Researcher: The target is bifunctional autolysin, with this sequence: MRDRSQRLHWIETLIGKDRQEARRNNALVIPTDDGDMAIAFSSIVEVVAASRVQPLALLPEQFCGVLFRGNELAPIVDTRAPDTGPGHVVLVEGEGCLLGLQFYGTPYVVDLDETEHALLAIERRPSFPSGTLPLLDIDAVAKALLALD

The starting minibinder is: MSKKIQEKVVEKFKKELGLSEEDAKNLLKIMEALLKAEKSNDPKGVMKFFRLMRKFVENAKEKKGLSDGEVSQLVFKIFAIFAKAVEEEEAN

Computed backbone of the complex, before any changes:
């Protein structure tokens, strides 16, 4: 028996341990409306409860709110329609851009060296071969935003 | 946004947030960028806004010696002031 809080604490511990060892190539897999999506541990800042997300006026529809982290203000994108159960946010960072992905359901951890995967930019959703795990490329998304400036 | 309303917002930013004229005008430009991104449904513009706002807030926190709680209050006040100005503009 494990509740969601204990599982998330274990995942956060693994993220810290992975950064120490430097040899592991782990990713957090979150469920989304478009299927499971992997996020490399190196891009993850924190996983928090969706209850910390605050609605904010003037945001476009795809953003469900914001989250404060110290002096940082992160926009939050919901990866599926809201569910009646508790949600979580994985905060990611690349190229000075902080972004939260709100998800519902149970995440898990994979070793990317042992898992068939393909990179996915957040604004593109190409079809992948069956059994291939999409890996969100946070650095590519951030670089694209900077280049379009 | 009309020049009259823009001037009201700058004065409220100065008075209610303790900002210099320069910082208040810069903040207004940042907030107008969010409004433009929202009206055009432009998620890249929203991400640019958050990057600019982060830099603004970091500078303000350093200048004023703000705690994390005071930073979140500052941001909510910024949005409250600007959202009211947007409502005033739309009522005209």

Modeller: Every structure and change in binding here is a prediction, not a measurement.

Researcher: How does swapping binder Pro43 to Val stack up against the starting design?

Modeller: Far ahead in predicted binding, so it becomes the working design. The proline, in helix 3, rests against target Phe63, while valine only grazes target Gln62, Phe63 and Glu123. Binder Lys44 also leaves target Leu145, and binder Lys48 loses its salt bridge to target Asp149. These contacts don't explain the gain.

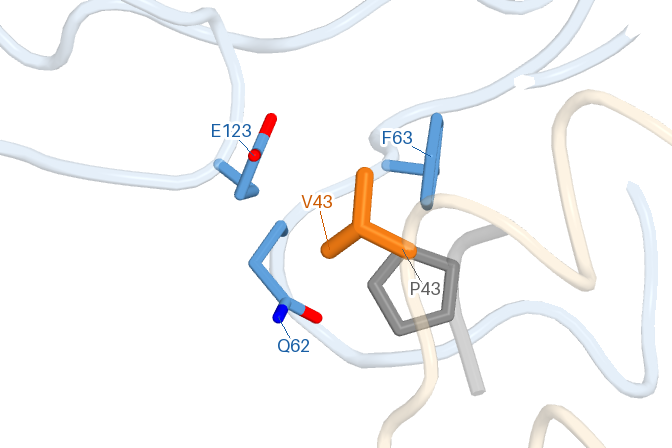
Binder Pro43 to Val, with the old side chain gray, the new one orange, and target Gln62, Phe63 and Glu123 blue. These views use one predicted model apiece and draw its polar contacts as dashes; the discussion ignores those that don't recur across predictions.

Researcher: What do binder Glu38 to Met and Val57 to Ser do to the strength of the complex?

Modeller: They are predicted to weaken it, so neither stays. In helix 2, glutamate lies against target Leu58, Leu59 and Pro60, but methionine keeps only Leu58. In helix 3, serine brushes target Asn71, where valine had no steady partner. Either swap could be responsible.

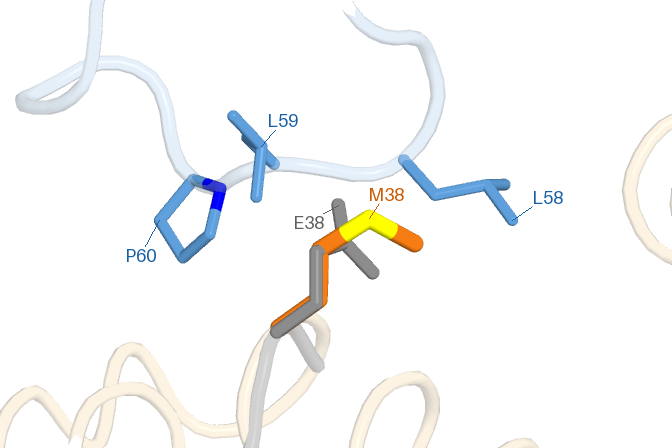
Binder Glu38 to Met, beside target Leu58, Leu59 and Pro60.

Researcher: Say the binder takes Glu38 to Ala and Lys61 to Gln. Gain, loss or no real change?

Modeller: A predicted gain, and both join the working design. Alanine keeps only the contact with target Pro60. Glutamine, in helix 3, sits against target Asn71 as lysine did and adds a hydrogen bond, while binder Asp68 now reaches that asparagine too. Pairing two amides plausibly helps, though this candidate can't separate the swaps.

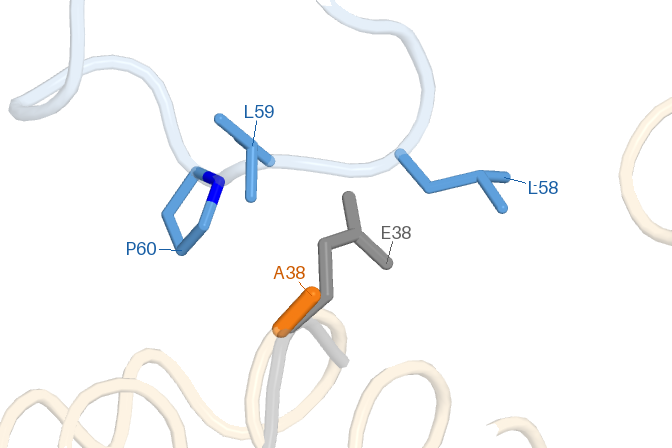
Binder Glu38 to Ala, beside target Leu58, Leu59 and Pro60.

Researcher: How does binder Leu34 to Asp compare with the working design?

Modeller: Far behind in modelled binding, so leucine stays. From helix 2 it nestles against target Leu59, whereas aspartate hardly reaches target Leu58. A short, charged side chain is probably a poor partner for this greasy loop.

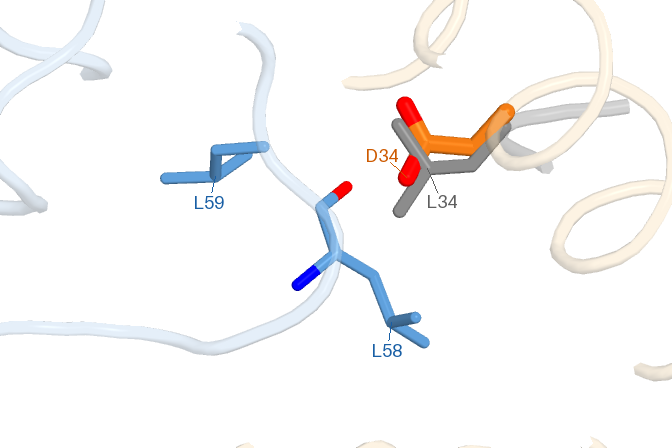
Binder Leu34 to Asp, near target Leu58 and Leu59.

Researcher: What happens to the complex with binder Arg51 to Phe and Asp68 to Leu?

Modeller: It is expected to weaken, and both are dropped. Arginine, in helix 3, leans on target Leu146, but phenylalanine finds no lasting contact. In helix 4, leucine meets target Gly70 and Asn71 just as aspartate did. The visible loss is at position 51, but either swap may contribute.

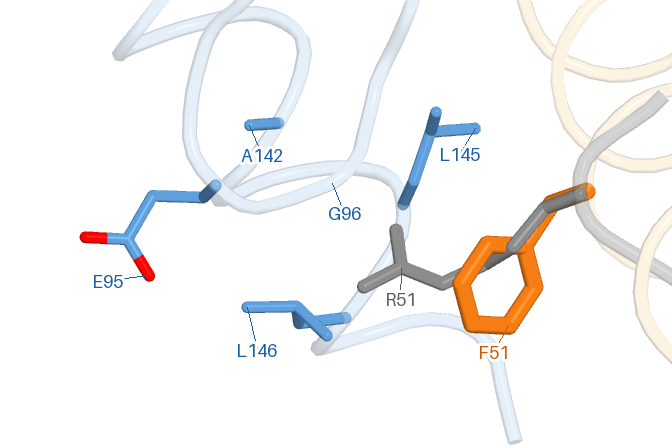
Binder Arg51 to Phe, with target Glu95, Gly96, Ala142, Leu145 and Leu146.

Researcher: Suppose binder Arg51 to Phe comes with Phe79 to Leu instead. Gain, loss or neither?

Modeller: A computed loss, so neither is kept. This time the new ring holds arginine's contact with target Leu146. In helix 4, Phe79 spans target Leu56 and Leu58, while the smaller leucine reaches only Leu56. Binder Phe76 and Phe82 also lose target Leu56 and Leu58, respectively, suggesting a loosened hydrophobic cluster.

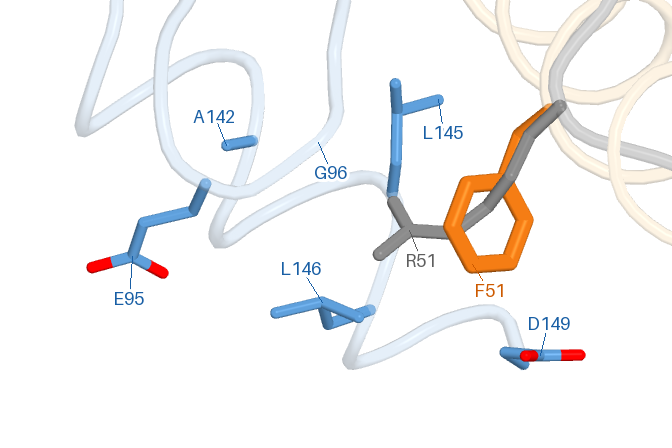
Binder Arg51 to Phe, with target residues including Leu145, Leu146 and Asp149.

Researcher: Where does a candidate with binder Lys44 to Asn and Met53 to Trp stand?

Modeller: Far behind in predicted binding, and it is set aside. Both sites are in helix 3. Lysine's salt bridge and packing with target Glu123 give way to a hydrogen bond. Tryptophan presses against target Leu73, which methionine only skims, while binder Leu34 and Ala83 lose target Leu59 and Leu58, respectively. Asparagine's reduced packing or tryptophan's bulk could be the cause.

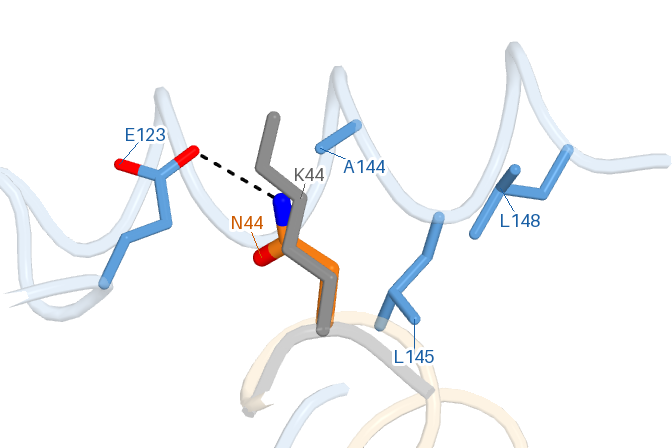
Binder Lys44 to Asn, with target Glu123, Ala144, Leu145 and Leu148.

Researcher: What does binder Ala83 to Leu do to the strength of the complex?

Modeller: Nothing notable is predicted, so alanine remains. It touches target Leu58 from helix 4. Leucine adds target Ala57, and binder Val43 settles onto target Phe63, but the extra contact brings no clear benefit.

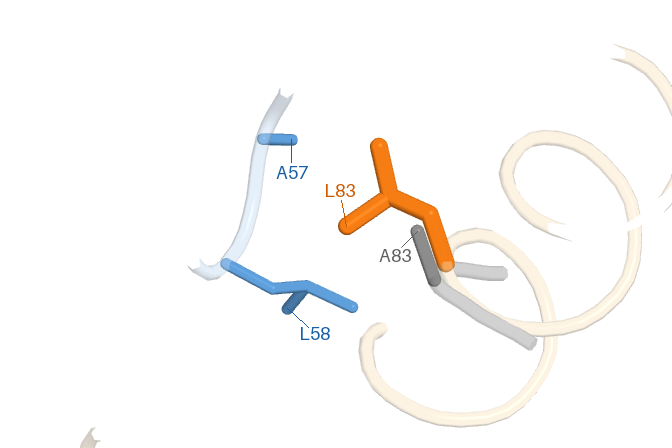
Binder Ala83 to Leu, beside target Ala57 and Leu58.

Researcher: Say we put Val71 to Arg and Phe76 to Leu into the binder. Gain, loss or little change?

Modeller: A predicted loss, and both helix 4 swaps are discarded. Arginine keeps valine's contact with target Asn71 and hydrogen-bonds to the backbone of target Gly70, but binder Gln61 and Asp68 lose hold of Asn71. Phenylalanine covers target Gln54, Leu56 and Phe68, whereas leucine retains only Gln54. Either disruption might outweigh the new bond.

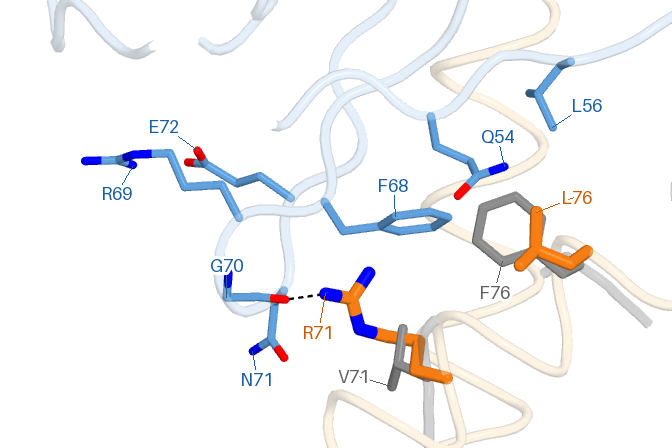
Binder Phe76 to Leu and Val71 to Arg, with target residues including Gln54, Leu56, Phe68, Gly70 and Asn71.

Researcher: How does binder Gln61 to Leu measure up?

Modeller: Behind the working design in computed binding, so glutamine stays. Leucine's side chain can't hydrogen-bond to target Asn71 and finds no stable contact, and binder Asp68 loses Asn71 as well. This lone swap supports the idea that the amide pairing matters.

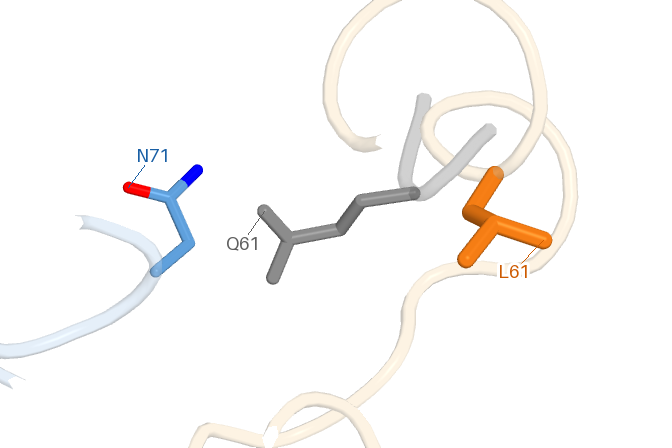
Binder Gln61 to Leu, near target Asn71.

Researcher: How do binder Leu34 to Trp and Lys44 to His affect the complex?

Modeller: They weaken it greatly in the prediction, and neither carries forward. Tryptophan spreads beyond target Leu59 onto Leu58 and Pro60, but binder Phe50 loses Leu59, and binder Asn41 loses its hydrogen bond to target Gln62. Histidine gives up the salt bridge to target Glu123 and merely brushes target Ala144, Leu145 and Leu148. Crowding at one site and poor contact at the other are both plausible.

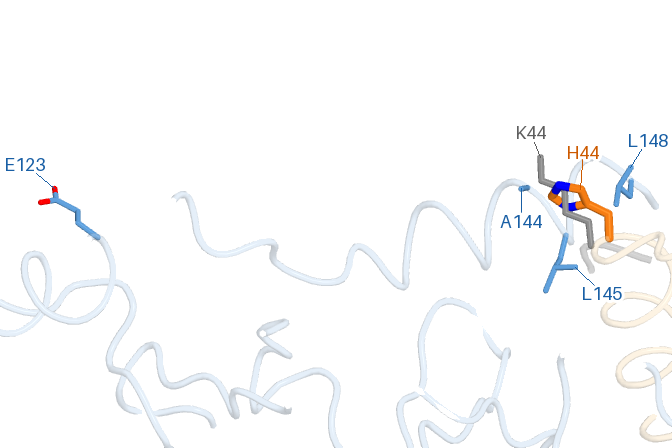
Binder Lys44 to His, with target Glu123, Ala144, Leu145 and Leu148.

Researcher: With binder Leu34 to Met and Arg54 to Glu, is there a gain, a loss or no real change?

Modeller: A modelled loss, so the working design stands. Methionine touches target Leu58 in place of Leu59. In helix 3, arginine forms a salt bridge with target Glu72, while glutamate puts another negative charge beside it. Repulsion is a likely contributor, though it isn't isolated here.

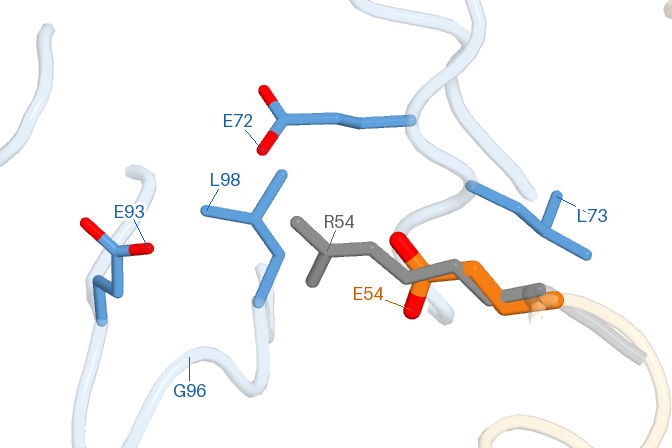
Binder Arg54 to Glu, with target Glu72, Leu73, Glu93, Gly96 and Leu98.

Researcher: How does binder Arg51 to His stack up?

Modeller: Roughly level in predicted binding, and arginine is retained. Histidine trades packing against target Leu146 for a hydrogen bond to target Asp149, and binder Phe76 picks up target Val66. The changes may offset one another.

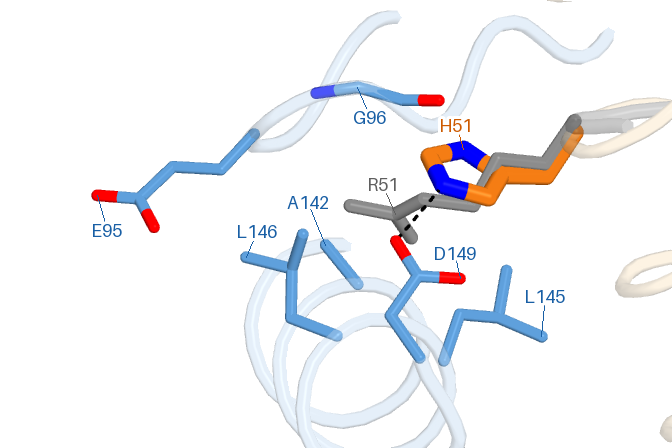
Binder Arg51 to His, with target residues including Leu145, Leu146 and Asp149.

Researcher: What do binder Gln61 to Met and Phe79 to Lys do to the complex?

Modeller: They are predicted to weaken it sharply, and both are dropped. The binder's placement is too uncertain to describe new contacts. Methionine lacks the amide that bonds to target Asn71, and lysine brings charge where a ring covered target Leu56 and Leu58, so either could hurt.

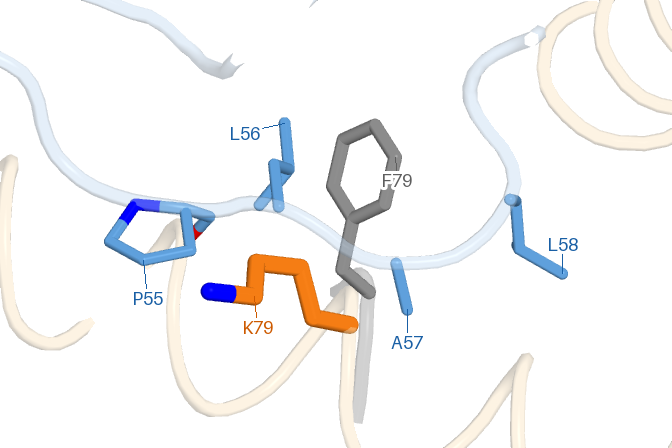
Binder Phe79 to Lys, overlaid on the working design's pose, with target Pro55, Leu56, Ala57 and Leu58.

Researcher: Suppose the binder gets Phe50 to Trp and Ser72 to Asp. Gain, loss or neither?

Modeller: A large predicted loss, so neither stays. Phe50, in helix 3, fits among target Leu59, Val66, Leu73 and Pro75, and Ser72, in helix 4, lies against target Phe68. No reliable arrangement emerges for this candidate. Tryptophan may overfill its site, or aspartate may sit poorly against the target's ring.

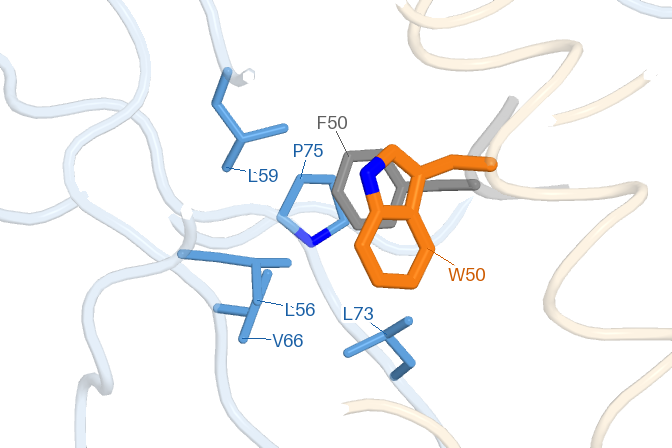
Binder Phe50 to Trp, overlaid on the working design's pose, with target Leu56, Leu59, Val66, Leu73 and Pro75.

Researcher: Where do binder Lys44 to Met and Met47 to Leu land against the working design?

Modeller: Ahead in predicted binding, and both are adopted. Met44 gives up lysine's salt bridge but still touches target Glu123, and adds Val141, Ala144 and Leu145 on a target helix. A turn along helix 3, Leu47 keeps target Phe63 and Leu145 while releasing Pro75 and Leu99. Binder Val43 gains target Phe63, and binder Arg51 gains target Leu145. Better nonpolar coverage of the target helix may explain it, but the credit belongs to the pair.

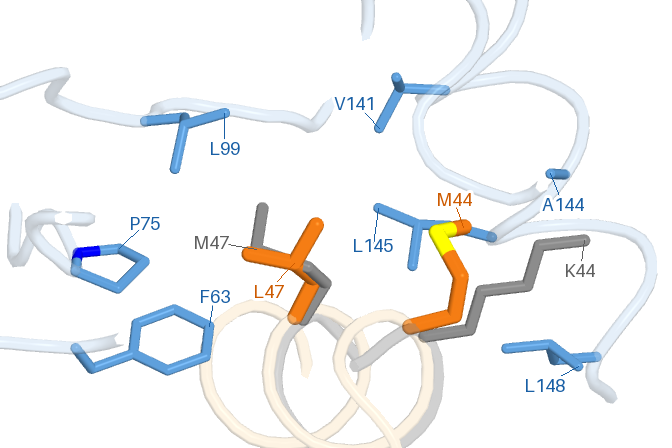
Binder Met47 to Leu and Lys44 to Met, with target Phe63, Pro75, Leu99, Val141, Ala144, Leu145 and Leu148.

Researcher: What does binder Leu34 to Tyr do to the strength of the complex?

Modeller: It is expected to weaken it, so leucine stays. Tyrosine hydrogen-bonds to the backbone of target Leu58 and Leu59, and its packing shifts from Leu59 to Leu58. Binder Phe50 gains target Leu56 and binder Arg54 forms a salt bridge with target Glu72, but binder Asn41 and Val43 lose target Gln62 and Phe63, respectively. The new bonds apparently don't repay the altered fit.

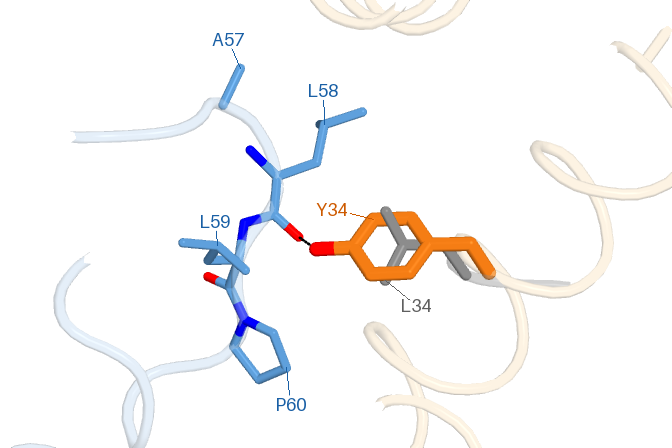
Binder Leu34 to Tyr, beside target Ala57, Leu58, Leu59 and Pro60.

Researcher: Which design comes out best overall?

Modeller: The binder carrying Glu38 to Ala, Pro43 to Val, Lys44 to Met, Met47 to Leu and Lys61 to Gln. Its predicted binding is far better than at the start, and its interface is modelled with confidence.

Its sequence is: MSKKIQEKVVEKFKKELGLSEEDAKNLLKIMEALLKAAKSNDVMGVLKFFRLMRKFVENAQEKKGLSDGEVSQLVFKIFAIFAKAVEEEEAN

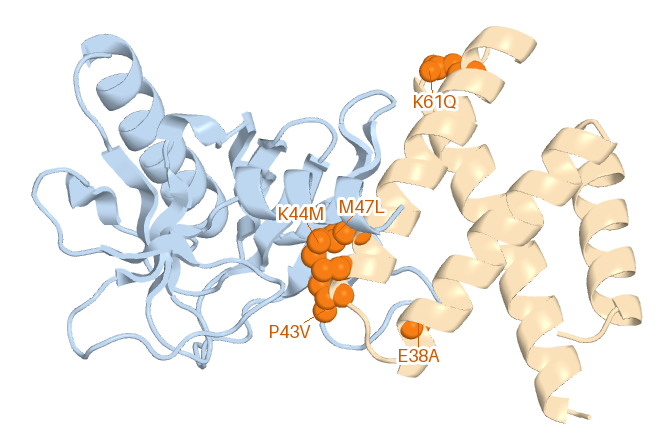
The final complex, with the target pale blue, the binder pale orange and side chains that differ from the start as orange spheres.

Researcher: What does this target want from a binder?

Modeller: The predictions favor a closely fitted hydrophobic face. Binder Phe50 sits among target Leu59, Val66, Leu73 and Pro75, while binder Phe76, Phe79 and Phe82 together cover target Leu56, Leu58 and Phe68. Binder Leu34 suits target Leu59, and every candidate replacing it falls behind. Valine at binder position 43 gives a large gain of unclear origin, and binder Met44 with Leu47 is favored around target Leu145.

Among polar contacts, they favor binder Gln61 facing target Asn71, adopted together with the binder's small Ala38. Arginine is retained at binder position 54, and position 51 accepts arginine or histidine.

They argue against aspartate or large rings at binder position 34, and leucine at 61. With less certainty, because the swaps come in pairs, they also discourage enlarging binder Phe50, shrinking Phe76 or Phe79, or placing a charge at 79 or an acid at 54. Extra contacts alone don't ensure better predicted binding, especially when existing ones are lost in exchange.